The target was a YlxR domain-containing protein from Corynebacterium. Its binding site was a largely helical surface, with hydrophobic side chains bordered by polar and charged ones.

Target sequence: MSEGTCTSVPSQGPVRTCIASRRTLPVQRLLRCVAVRDGDGADATVRVVPDPRRRLPGRGAWITPTVEAYETAVQRRAFARALHVPADADTQLVLEHIGAAKEKETDY

The starting binder was a nanobody: QVQLQESGGGLVQPGGSLRLSCAASGSVSSIQNMGWYRQPPGKQREWVATINKKGRAVYADSVKGRFAISRDNAKNTVYLQMNDLKPEDTAVYYCNALQPGATSWGQGTQVTVSS

All structures and binding outcomes here are predictions, with no affinity measurements behind them. Residues are numbered sequentially along each chain, without an antibody numbering scheme, and every substitution was in the binder.

At the start, the nanobody's framework supplied Y37 and W47, which together covered target V67, E71, L95 and G99. Its CDR2 loop lay against the target stretch from D90 to E96, while CDR3 met target V74, Q75 and R77.

## Design 1: Two arginines and an alanine

Q32→R, K54→R and L98→A made the nanobody far less likely to bind, by the model. Binder Q32 and K54 had only grazed the target, whereas L98 had rested on target V74. Alanine may have been too short to cover that hydrophobic spot, but no reliable pose emerged to check this. The starting design was kept.

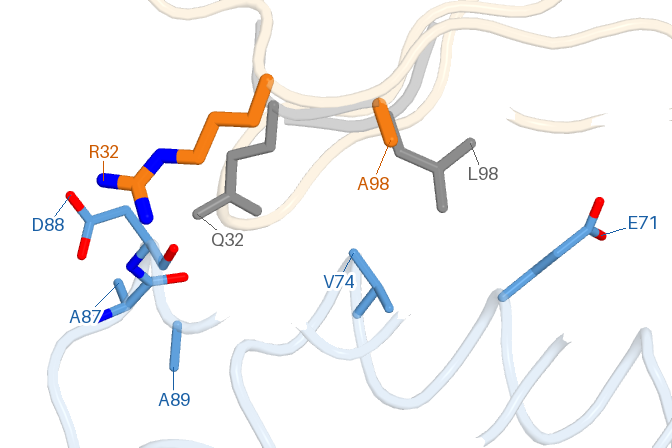
Q32→R and L98→A are laid onto the earlier pose near target E71, V74 and D88, with old side chains gray, new ones orange and target residues blue. Dashes in these pictures mark polar contacts in a single prediction; a bond that most other predictions lack is treated as absent in the text.

## Design 2: An isomer at position 98

With L98→I alone, predicted affinity increased. Leucine had packed against target V74, and isoleucine reached E71 and Q75 as well. The two are equal in size, so branching nearer the backbone probably fitted this helix better. Elsewhere, binder K64 gained a salt bridge to target E96, and binder N52 lost its hydrogen bond to target D90. I98 was carried forward.

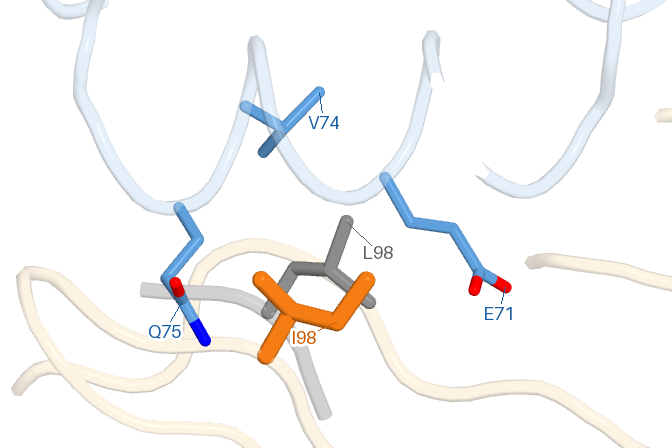
L98→I is shown beside target E71, V74 and Q75.

## Design 3: From amide to acid

N96→D in CDR3 sharply decreased predicted affinity. The neutral asparagine had sat just within reach of target E71, and aspartate put a negative charge beside that glutamate. With the shape nearly unchanged, repulsion was the likely cause. N96 stayed.

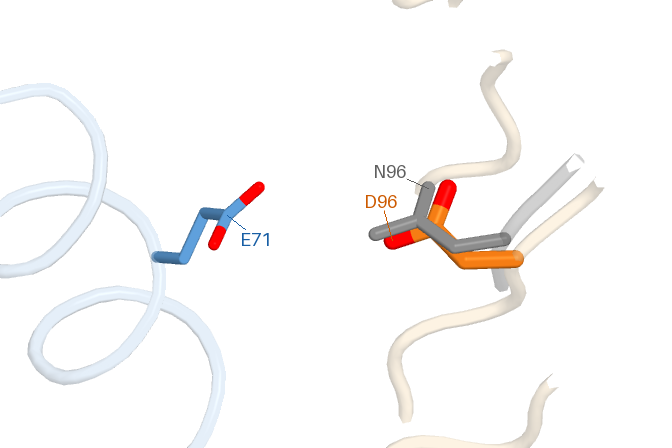
N96→D is shown next to target E71.

## Design 4: A substitution in each loop

The model rated N33→V, I51→A and I98→R together as much less likely to bind. Binder positions 33 and 51 made little contact before or after. Arginine still touched target V74 but gave up isoleucine's packing on E71 and Q75, and binder T50 came off target L95. A long, charged side chain may have suited position 98 poorly, though its effect was not isolated.

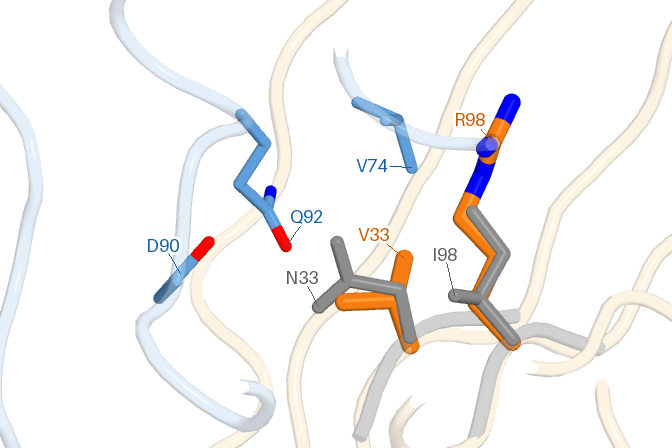
I98→R and N33→V appear near target V74, D90 and Q92, with the old binder laid onto the new pose.

## Design 5: Two tyrosines and a leucine

Predicted affinity fell steeply with N52→Y, I98→Y and Q99→L, and the nanobody adopted a different pose. Binder Y98 lay against target D90 and Q92, away from isoleucine's place on V74. Position 52 traded packing on target Q92 for a hydrogen bond to E96, and binder L99 found no stable partner. The new contacts apparently did not make up for the original fit.

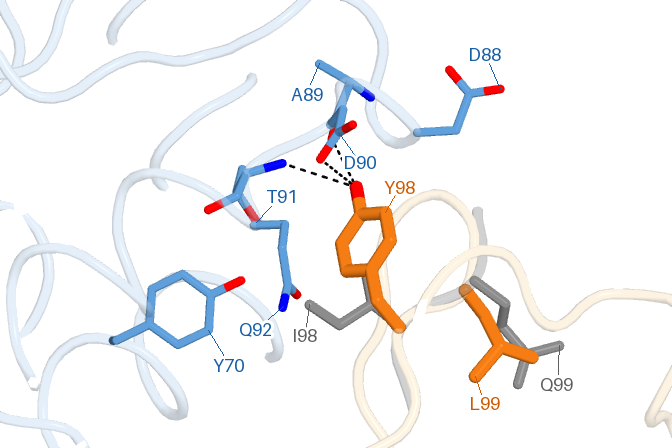
I98→Y and Q99→L appear near target A89, D90, T91 and Q92, with the old binder laid onto the new pose.

## Design 6: Resizing side chains

T50→I, I98→V and G101→Y also brought a large decrease in predicted affinity. The smaller valine no longer packed on target E71. Tyrosine kept glycine's backbone hydrogen bond to target Q75 and leaned on R76 and R77, but the pose shifted, moving binder position 50 from target L95 to V67 and E71. Any of the three could have contributed.

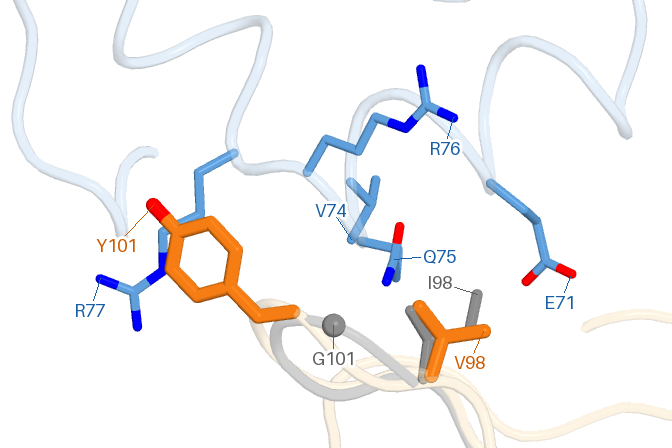
I98→V and G101→Y are shown with target E71, V74, Q75, R76 and R77.

## Design 7: A hydroxyl in CDR3

P100→T left predicted affinity about the same. Threonine lay against target R77, as proline had, and added a hydrogen bond to it. Such bonds compete with water, which may explain the lack of gain. The best design so far still carried only L98→I.

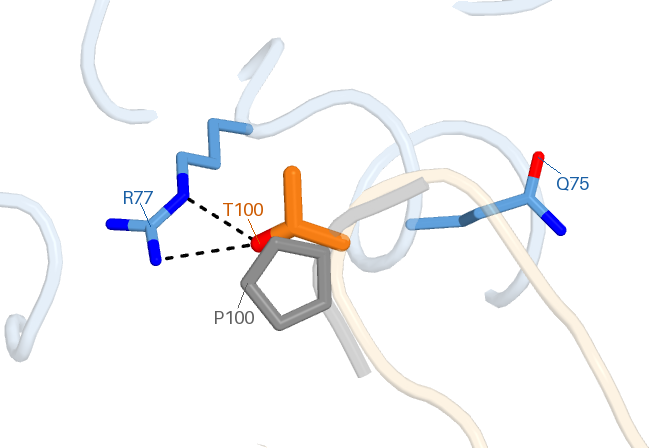
P100→T is shown beside target Q75 and R77.

## Design 8: Two leucines and a methionine

With N52→L, R56→L and A102→M, the nanobody was about as likely to bind, by the model. Binder R56 had formed a salt bridge with target D90; in the shifted pose, its replacement rested on target E96. Binder L52 reached target L95 as well as Q92, while position 102 stayed peripheral. Gains and losses seemed to cancel, and the design was set aside.

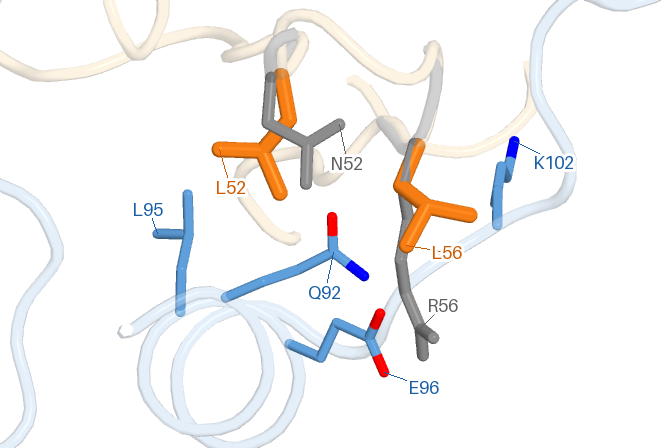
R56→L and N52→L appear near target Q92, L95 and E96, with the old binder laid onto the new pose.

## Design 9: Two aspartates and a glutamine

Combining N33→D, T50→Q and N96→D decreased predicted affinity greatly. Binder T50 had packed on target L95, and N33 had made only glancing contacts, but there was no dependable pose to show their replacements. N96→D had been costly alone and may have been enough to explain the drop.

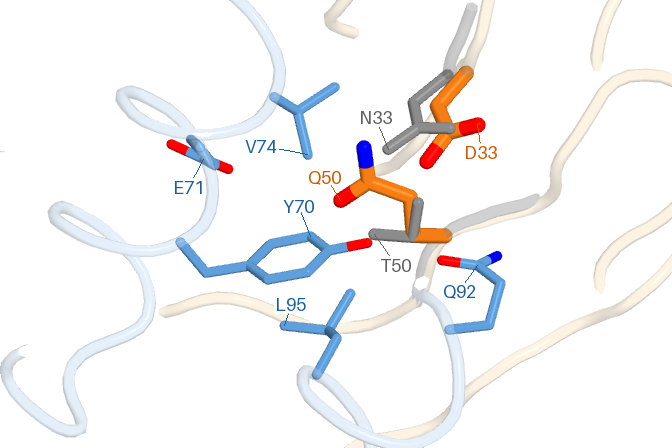
N33→D and T50→Q are laid onto the earlier pose near target Y70, E71, V74, Q92 and L95.

## Design 10: Three substitutions in CDR2

I51→D, N52→Y and R56→L made binding far less likely, by the model. Tyrosine hydrogen-bonded to target E96, but neither D51 nor L56 of the binder held a steady contact. As the pose shifted, binder W47 and T50 both left target L95. Position 51 usually points into a nanobody's core, so a charge there may have unsettled the loop.

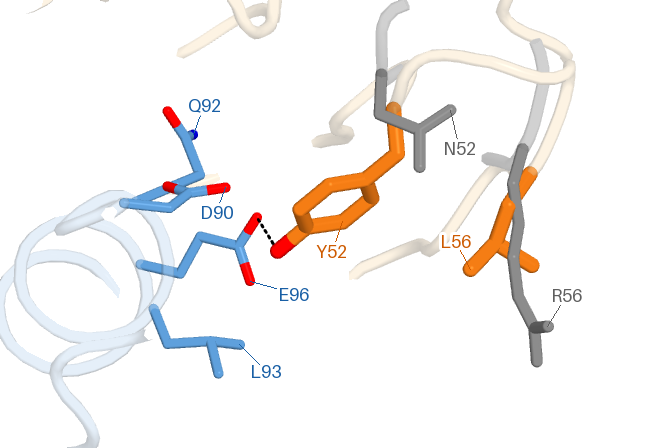
R56→L and N52→Y appear near target D90, Q92, L93 and E96, with the old binder laid onto the new pose.

## Design 11: Three aromatic side chains

A large fall in predicted affinity followed R56→W, N96→H and I98→W. These removed the arginine that had paired with target D90 and added bulk at positions that had faced target E71. Crowding was plausible, but the model could not place the binder with confidence, leaving the cause open.

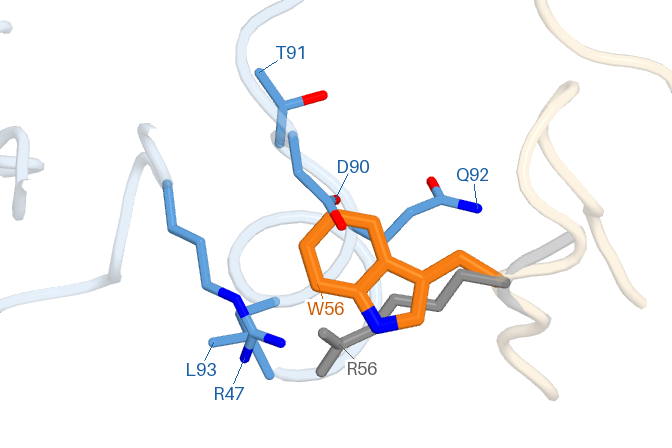
R56→W is laid onto the earlier pose near target R47, D90, Q92 and L93.

## Design 12: A glutamine and a threonine

N33→Q with P100→T increased predicted affinity. Asparagine had only brushed the target; glutamine, one carbon longer, hydrogen-bonded to target Y70 and T91 and packed against Y70 and V74. Threonine again bonded to target R77. Since P100→T alone had made little difference, glutamine's reach probably supplied the gain. Both joined I98 in the best design so far.

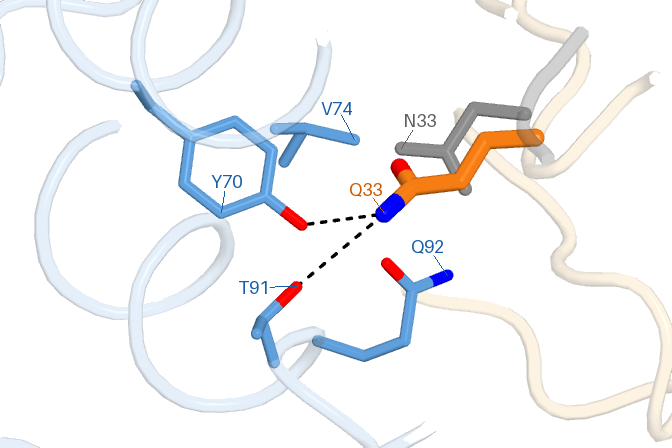
N33→Q is shown with target Y70, V74, T91 and Q92.

## Design 13: Hydrophobic residues in CDR1 and CDR2

Predicted affinity held roughly steady with Q32→I and N52→F. Isoleucine settled on target V74, where glutamine had made little contact at all, and phenylalanine extended position 52's packing from target Q92 to Y70 and L95. However, binder Q33 lost its packing on target Y70 and its bond to T91, perhaps offsetting those gains. The pair was not adopted.

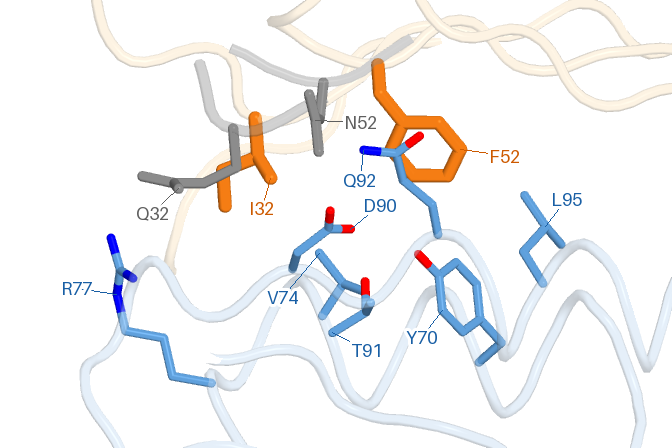
N52→F and Q32→I are shown with target Y70, V74, R77, Q92 and L95.

## Design 14: Isoleucine, serine and phenylalanine

By the model, Q32→I, R56→S and A102→F left the chance of binding essentially unchanged. Serine kept a backbone hydrogen bond to target Q92 and shed arginine's mixed influence: attraction to target D90, but a like charge near target R47. Binder I32 again met target V74, binder Q33 lost the same contacts, and F102 hardly engaged. The trade appeared even, and the twelfth design remained the best so far.

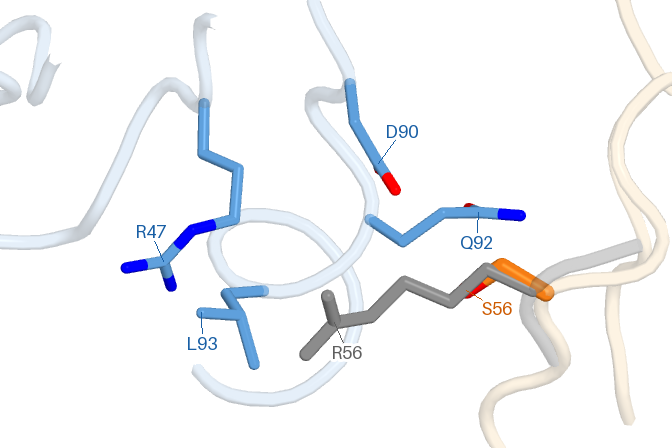
R56→S is shown near target R47, D90, Q92 and L93.

## Design 15: Two substitutions in CDR3

I98→M with G101→I decreased predicted affinity by a wide margin. In a shifted pose, methionine touched target Y70 and V74 but no longer packed on E71 or Q75. Position 101 lost its backbone hydrogen bond to target Q75. Loosening CDR3's hold on this helix was a likely cause, though the two effects could not be separated.

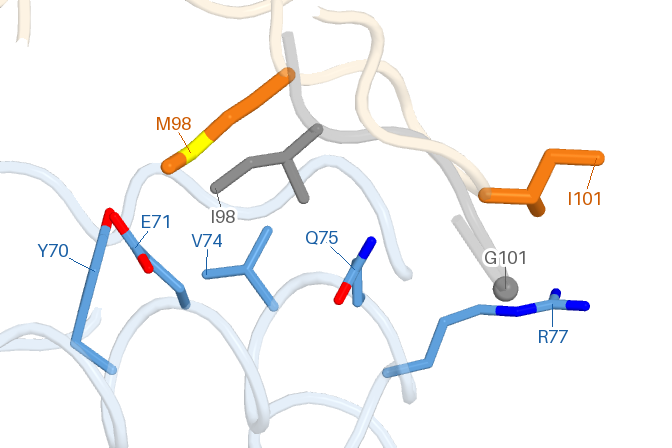
I98→M and G101→I are shown with target Y70, E71, V74, Q75 and R77.

## Design 16: Recombining earlier substitutions

Together, Q32→I, N52→F and R56→S made the nanobody more likely to bind, by the model. Isoleucine packed on target V74 and R77, phenylalanine covered target Q92 and L95, and serine hydrogen-bonded to Q92. Binder K54 took over the salt bridge to target D90, and binder N96 bonded to target E71. In exchange, binder Q33 lost its packing on target Y70 and bond to T91, and binder K64 its bridge to target E96.

Designs 13 and 14 had each included I32 with only one of F52 and S56, without a gain. The two may therefore have cooperated, with the small serine letting CDR2 settle around the ring. All three substitutions were kept.

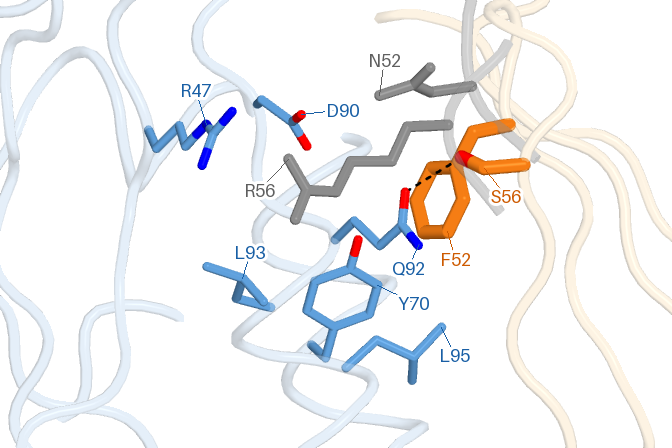
R56→S and N52→F are shown with target R47, Y70, D90, Q92 and L95.

## What the predictions favored

Design 16 was the best overall, carrying Q32→I, N33→Q, N52→F, R56→S, L98→I and P100→T. Its interface was confidently modelled, and its predicted affinity was far above that of the start.

Final sequence: QVQLQESGGGLVQPGGSLRLSCAASGSVSSIIQMGWYRQPPGKQREWVATIFKKGSAVYADSVKGRFAISRDNAKNTVYLQMNDLKPEDTAVYYCNAIQTGATSWGQGTQVTVSS

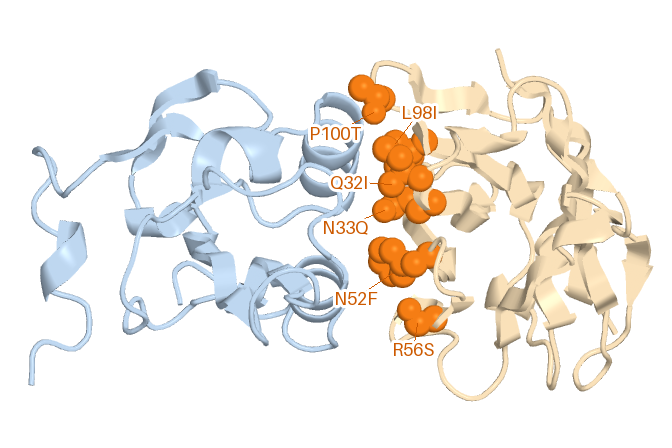
The final complex is shown with the target pale blue, the binder pale orange and side chains that differ from the start as orange spheres.

The predictions favored hydrophobic cover over two parts of the target. Around target V74, that meant isoleucines at binder positions 98 and 32, with the clearest evidence for I98. Around target L95, it meant aromatic W47 and F52 on the binder, alongside the smaller T50 and V58.

Polar partners completed the fit: binder Y37 and N96 for target E71, the backbone of binder G101 for target Q75, binder T100 for target R77, binder S56 for target Q92, and the positive binder K54 for target D90. Glutamine at position 33 appeared to help when introduced, although its contacts faded later.

The clearest thing to avoid was a negative charge at binder position 96, beside target E71. Predicted affinity also fell in every design that replaced I98, G101, T50 or I51, or put tyrosine at position 52, though those substitutions always came with others.